Mutating an antibody against a DUF5678 domain-containing protein

The surface this antibody covered joined a helical stretch, with a mix of charged and nonpolar side chains, to strands bearing aromatic and aliphatic ones. It belonged to a DUF5678 domain-containing protein from uncultured Desulfobacterium sp. All structures here were predicted, and each outcome came from comparing computed interfaces, with nothing measured.

Target: MAEQATEVQKARERLLENRKWVDANIEDIQKQYKDKWLLVHDKKIIESGAMPAEVKAKIEKKFVDETLLIYVPNIIAKPM

Starting Fv: VH: QVQLVQSGAEVKKPGASVKLSCKASGFTFNIYNMSWVRQAPGQGLEWMGEIFPKFSAPNYAQKFQGRVTITADTSTSTAYMELSSLRSEDTAVYYCARPMPRGKVVYIVQGFGPFDSWGQGTLVTVSS VL: DIQMTQSPSSLSASVGDKVTITCHASQGIDKYLAWYQQKPGKAPKPLIYAASKLQSGVPSRFSGGGSGADYTLTISSLQPEDFATYYCQQYLFAPLTFGQGTKVEIK

Numbering is sequential along each chain. Antibody residues carry VH or VL, and unprefixed residues are the target's. Each step mutated the incumbent, the best design up to that point.

1. VH F112G removed a CDR-H3 ring that only grazed R19. Predicted affinity was much higher, and the mutant became the incumbent. The glycine made a backbone hydrogen bond to R19, VH V106 settled against I26 and Q30, and VH R102 lost both its salt bridge to D23 and its proximity to the like-charged R19. Glycine probably let the loop rearrange.

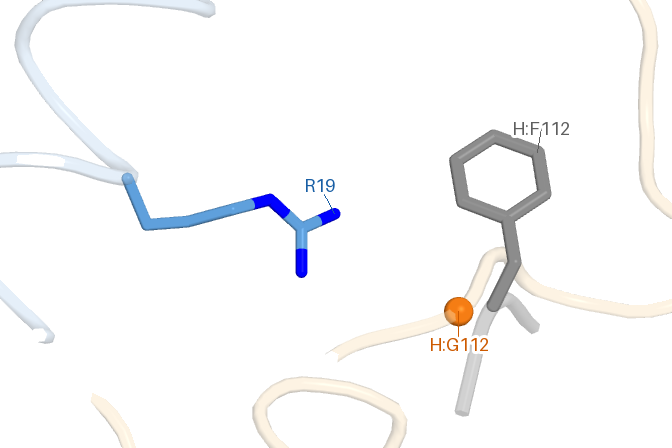
VH F112G beside R19, with the old side chain gray, the new residue orange and target residues blue. Only one of the repeated predictions is pictured each time, with dashes for its possible hydrogen bonds; a bond that most other predictions lack is treated as absent in the text.

2. VH V105K replaced a CDR-H3 valine that touched P73 and made a backbone hydrogen bond to Q30. Computed binding went down. The lysine found no lasting partner, suggesting that a compact nonpolar side chain fitted better.

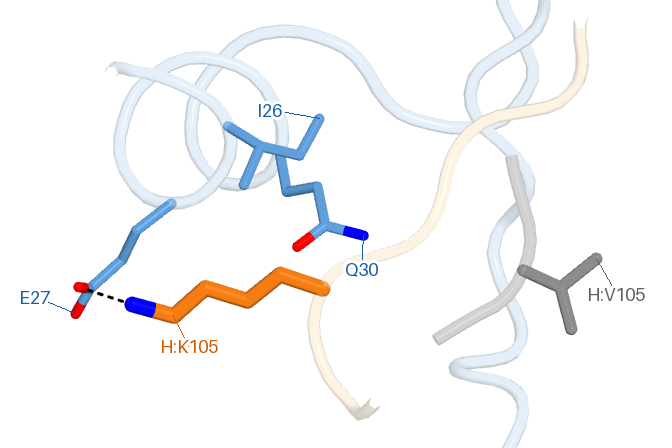
VH V105K near I26, E27 and Q30, with the old binder laid onto the new pose.

3. VH G112N exchanged the glycine bonded to R19 for asparagine. This was a poorer predicted binder. The bond disappeared, perhaps because the loop shape behind it required glycine's flexibility.

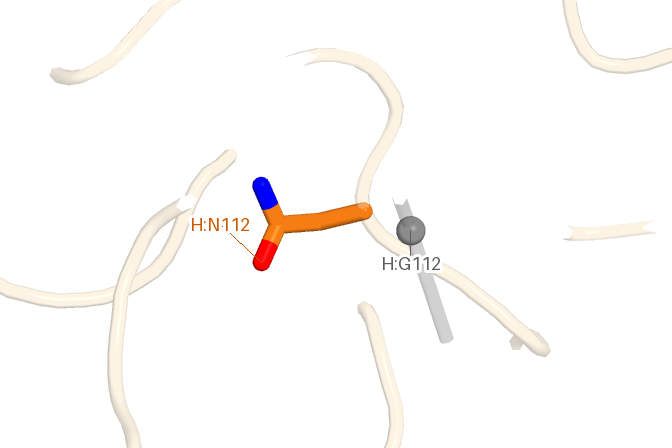
VH G112N, with no target residue close enough to draw.

4. VH K104R altered a CDR-H3 lysine lying against I26, E27 and Q30. Predicted affinity was lower. Arginine hydrogen-bonded to Q30 but left the other two, and VH R102 again approached R19. The new bond may not have repaid those costs.

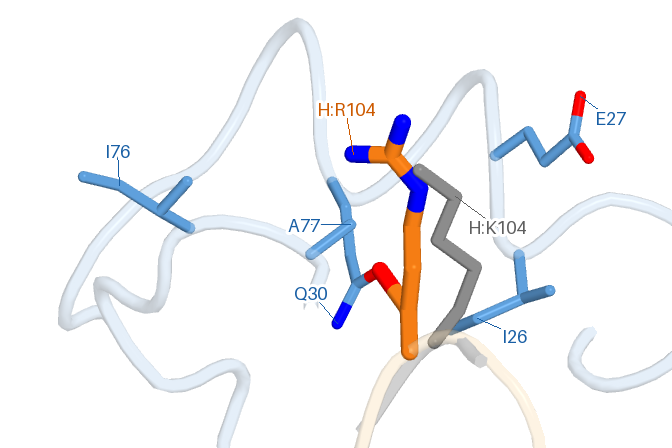
VH K104R with I26, E27, Q30, I76 and A77.

5. VL Y32F took the hydroxyl from a CDR-L1 tyrosine that rested on R19 and hydrogen-bonded to D23. The mutation was predicted to weaken binding. The ring still met R19, which pointed to the missing D23 bond as the likely cause.

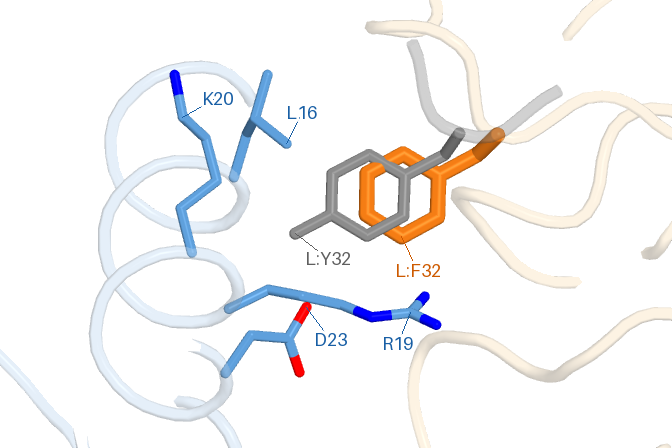
VL Y32F with L16, R19, K20 and D23.

6. VL Y32R put a positive charge in place of that same partner of R19 and D23. Computed binding went down sharply. Both interactions vanished, and the arginine sat near R19, probably adding repulsion.

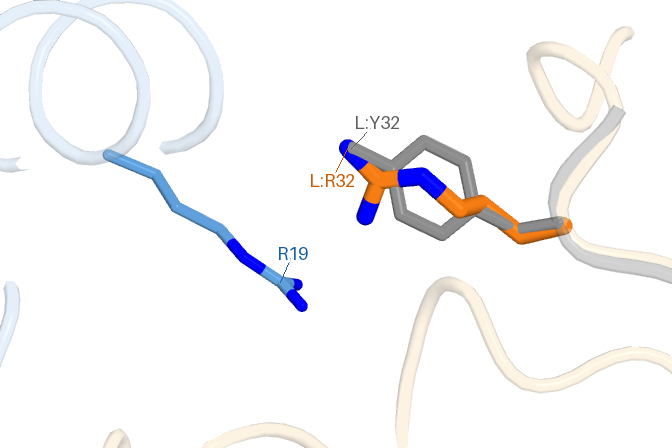
VL Y32R beside R19, with the old binder laid onto the new pose.

7. VL Y32T offered R19 and D23 a short hydroxyl-bearing side chain instead of the tyrosine. Predicted affinity was lower. Threonine made no consistent contact, apparently lacking the reach that the ring provided.

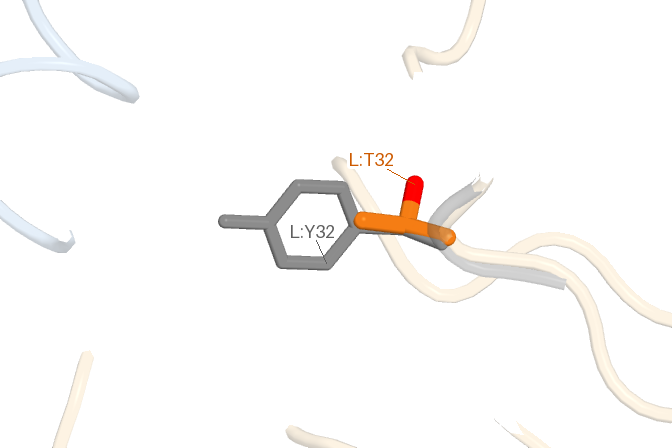
VL Y32T, with the old binder laid onto the new pose and no target residue close enough to draw.

8. VH I108Y + VH G112F replaced a CDR-H3 isoleucine touching R19, L68 and I70, and reverted the glycine bonded to R19. The pair was predicted to strengthen binding and was carried forward. In a shifted pose, VH Y108 lay against W37 and Y71 and made a backbone-to-backbone hydrogen bond with Y71. VH F112 only brushed R19, while VH R102 regained its salt bridge to D23. This incumbent differed from the start by VH I108Y alone, so the tyrosine accounted for the gain over the start, plausibly through aromatic packing.

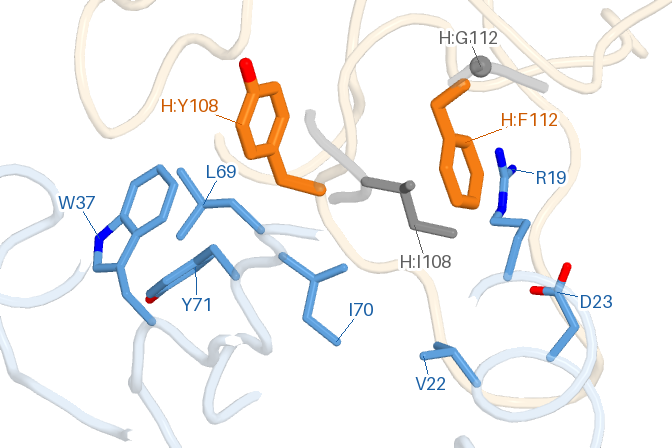
VH I108Y + VH G112F with R19, V22, D23, W37, L69, I70 and Y71.

9. VH Y107N shortened a CDR-H3 tyrosine that hydrogen-bonded to R19 and D23 and nestled against V22, I26 and I70. The result was a far poorer predicted binder. Asparagine merely skimmed Y71, V72 and P73, and was presumably too small to bridge helix and strand.

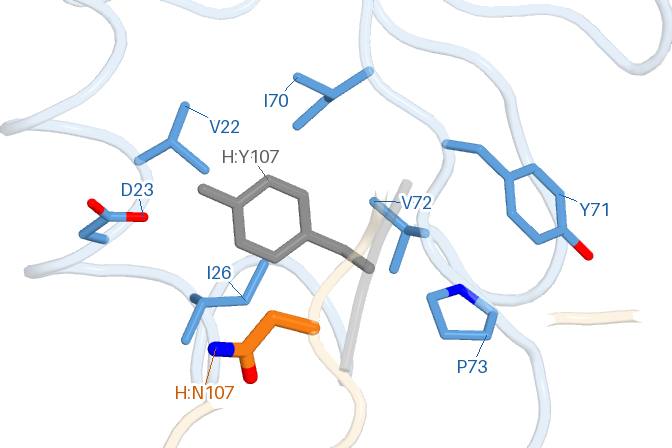
VH Y107N with V22, D23, I26, I70, Y71, V72 and P73.

10. VH R102P + VH G111S changed the CDR-H3 arginine paired with D23 and a glycine in marginal contact with R19. Predicted affinity was much lower. Proline scarcely reached D23, and serine held no stable contact. Losing the salt bridge or restricting the backbone could explain this, but the two mutations were not separated.

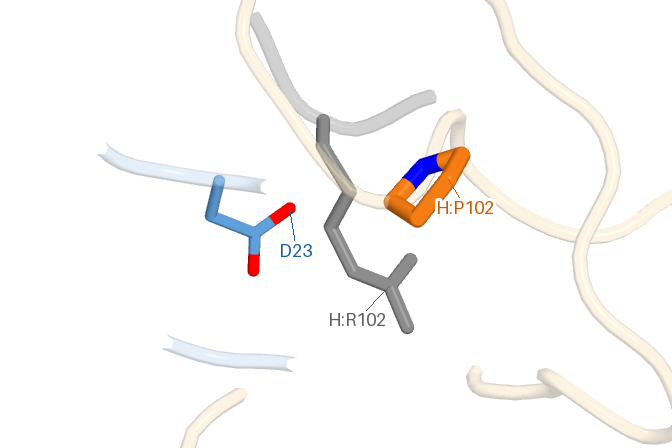
VH R102P beside D23, with the old binder laid onto the new pose.

11. VH K104R + VH V109F replaced a lysine now making backbone hydrogen bonds to E27 and A77, and a CDR-H3 valine seated on L68 and I70. Computed binding went down steeply. Arginine formed a salt bridge with E27 and contacted Q30 and I76, but phenylalanine had no steady partner. The lost strand packing may have outweighed these gains, though this step alone could not assign the blame.

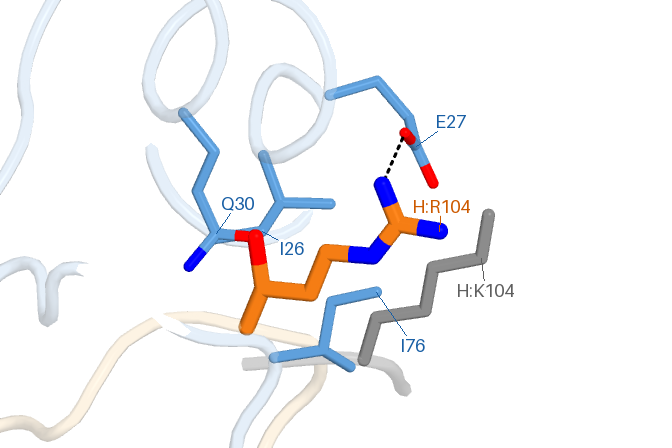
VH K104R with I26, E27, Q30 and I76, with the old binder laid onto the new pose.

12. VH V105K was tried again, with the valine now resting on I26, E27 and Q30. Predicted affinity was lower. Lysine kept only the E27 contact and formed no salt bridge, so a nearby opposite charge seemed a poor substitute for the valine's fit.

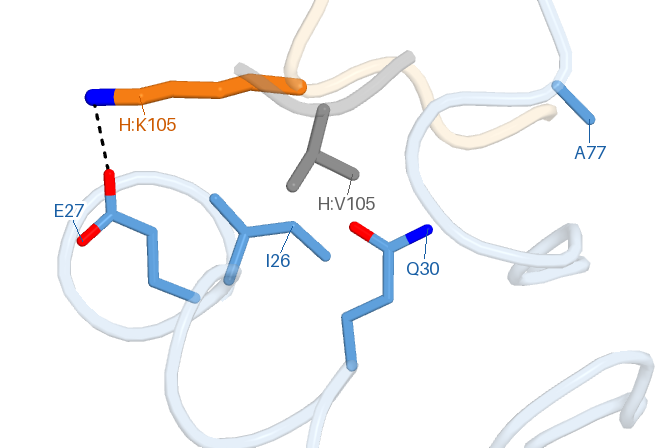
VH V105K with I26, E27, Q30 and A77.

13. VH V109F, on its own, enlarged the valine on L68 and I70. It was predicted to weaken binding greatly. The ring touched R19 and L68 but lost I70, suggesting a site too tight for it. This mutation could therefore have been enough to cause the drop in step 11.

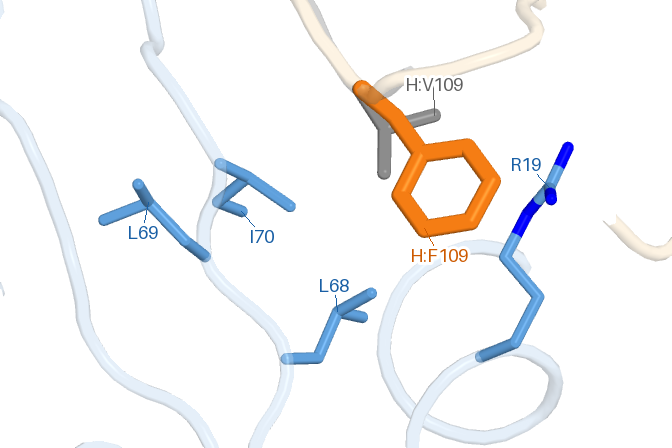
VH V109F with R19, L68, L69 and I70.

14. VH A57L lengthened a CDR-H2 alanine that had no regular contact with the target. Computed binding went up, making this the incumbent. Leucine reached W37, and nearby VH F55 regained M51 and P52, probably extending the nonpolar cover around the tryptophan.

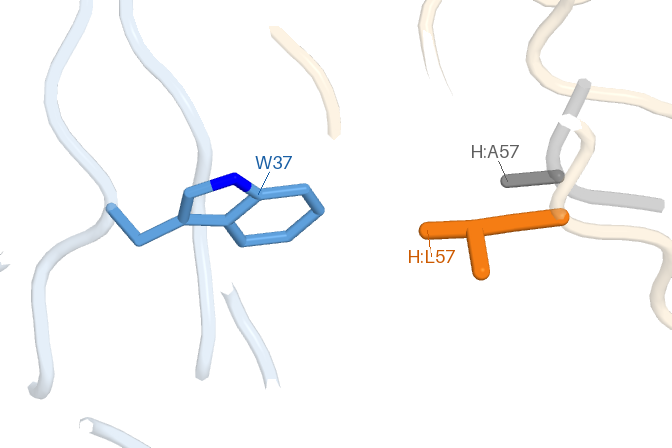
VH A57L beside W37.

15. VH Y108R swapped the tyrosine on W37 and Y71 for arginine. Predicted affinity was far lower. The backbone bond to Y71 survived while the packing on both rings went, implying that the aromatic side chain supplied much of this position's value.

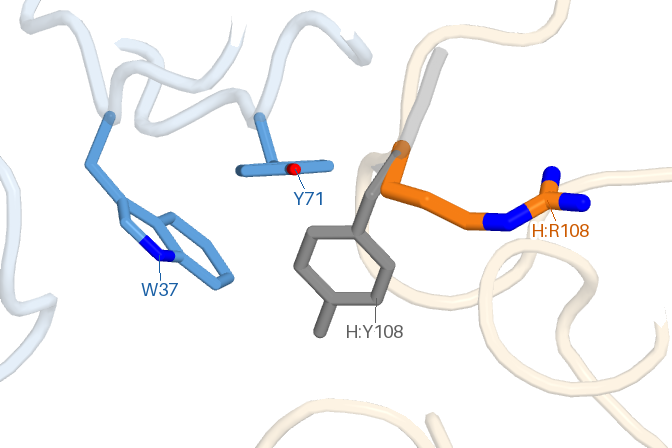
VH Y108R with W37 and Y71.

16. VH F52L + VH V105M changed a CDR-H2 phenylalanine against Y71 and the valine on I26, E27 and Q30. Together they gave a poorer predicted binder. Leucine touched W37 and Y71, and methionine touched I26, Q30 and P73. These contacts did not clearly explain the decline, and neither mutation was tested alone.

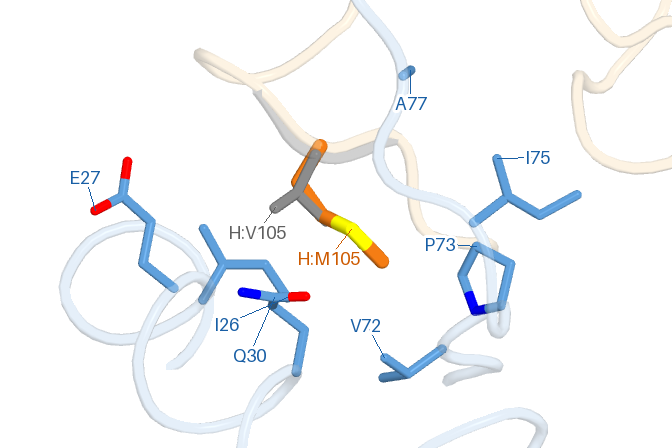
VH V105M with I26, E27, Q30, V72, P73, I75 and A77.

17. VH Y32A trimmed a CDR-H1 tyrosine that only lightly met A77 and K78. Computed binding went down a long way. Alanine made no persistent contact, and packing was lost between VH F55 and P52, VH P101 and A77, and VH R102 and D23. The tyrosine's own contacts hardly explained so large an effect; it may have braced the neighbouring loops.

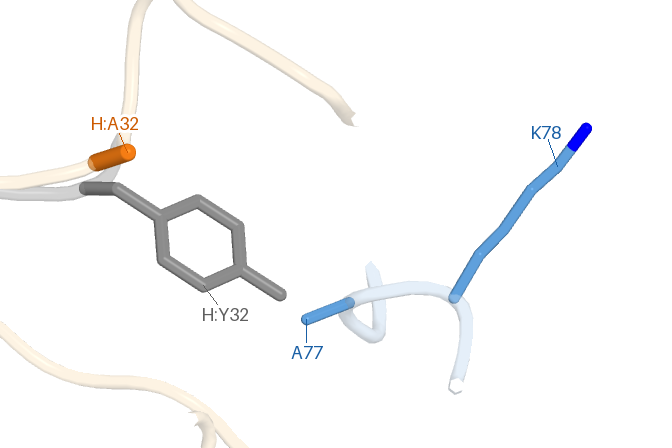
VH Y32A with A77 and K78.

The best design overall was the incumbent from step 14, carrying VH A57L + VH I108Y. Its predicted affinity was much higher than that of the start, and its interface was modelled with confidence.

Final Fv: VH: QVQLVQSGAEVKKPGASVKLSCKASGFTFNIYNMSWVRQAPGQGLEWMGEIFPKFSLPNYAQKFQGRVTITADTSTSTAYMELSSLRSEDTAVYYCARPMPRGKVVYYVQGFGPFDSWGQGTLVTVSS VL: DIQMTQSPSSLSASVGDKVTITCHASQGIDKYLAWYQQKPGKAPKPLIYAASKLQSGVPSRFSGGGSGADYTLTISSLQPEDFATYYCQQYLFAPLTFGQGTKVEIK

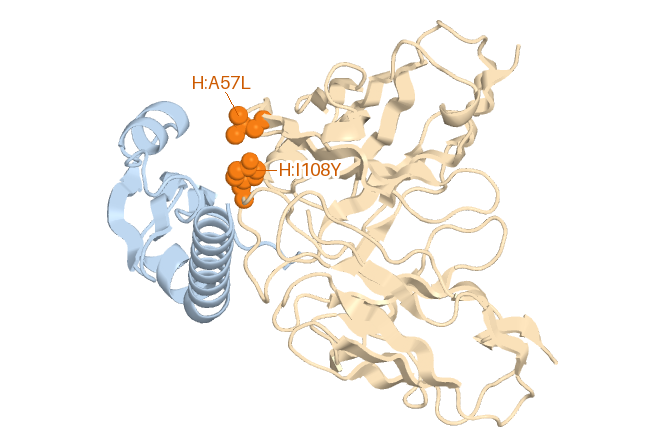
The final complex, with the target pale blue, the binder pale orange, and the VH A57L and VH I108Y side chains as orange spheres.

On the target's strands, the predictions favored nonpolar cover of the proper size: an aromatic ring at VH 108 against W37 and Y71, leucine at VH 57 alongside VH F55, and a small branched valine at VH 109 on L68 and I70. Along the helical stretch, they favored tyrosines at VH 107 and VL 32, which combined packing with hydrogen bonds around R19 and D23, and a compact valine at VH 105. The best model also kept the salt bridge from VH R102 to D23, lysine at VH 104, and VH Y32 despite its slight direct contact.

The predictions argued against shrinking these tyrosines, adding bulk at VH 109, putting a positive charge at VL 32 beside R19, or trading snug packing at VH 105 or VH 108 for a long charged side chain.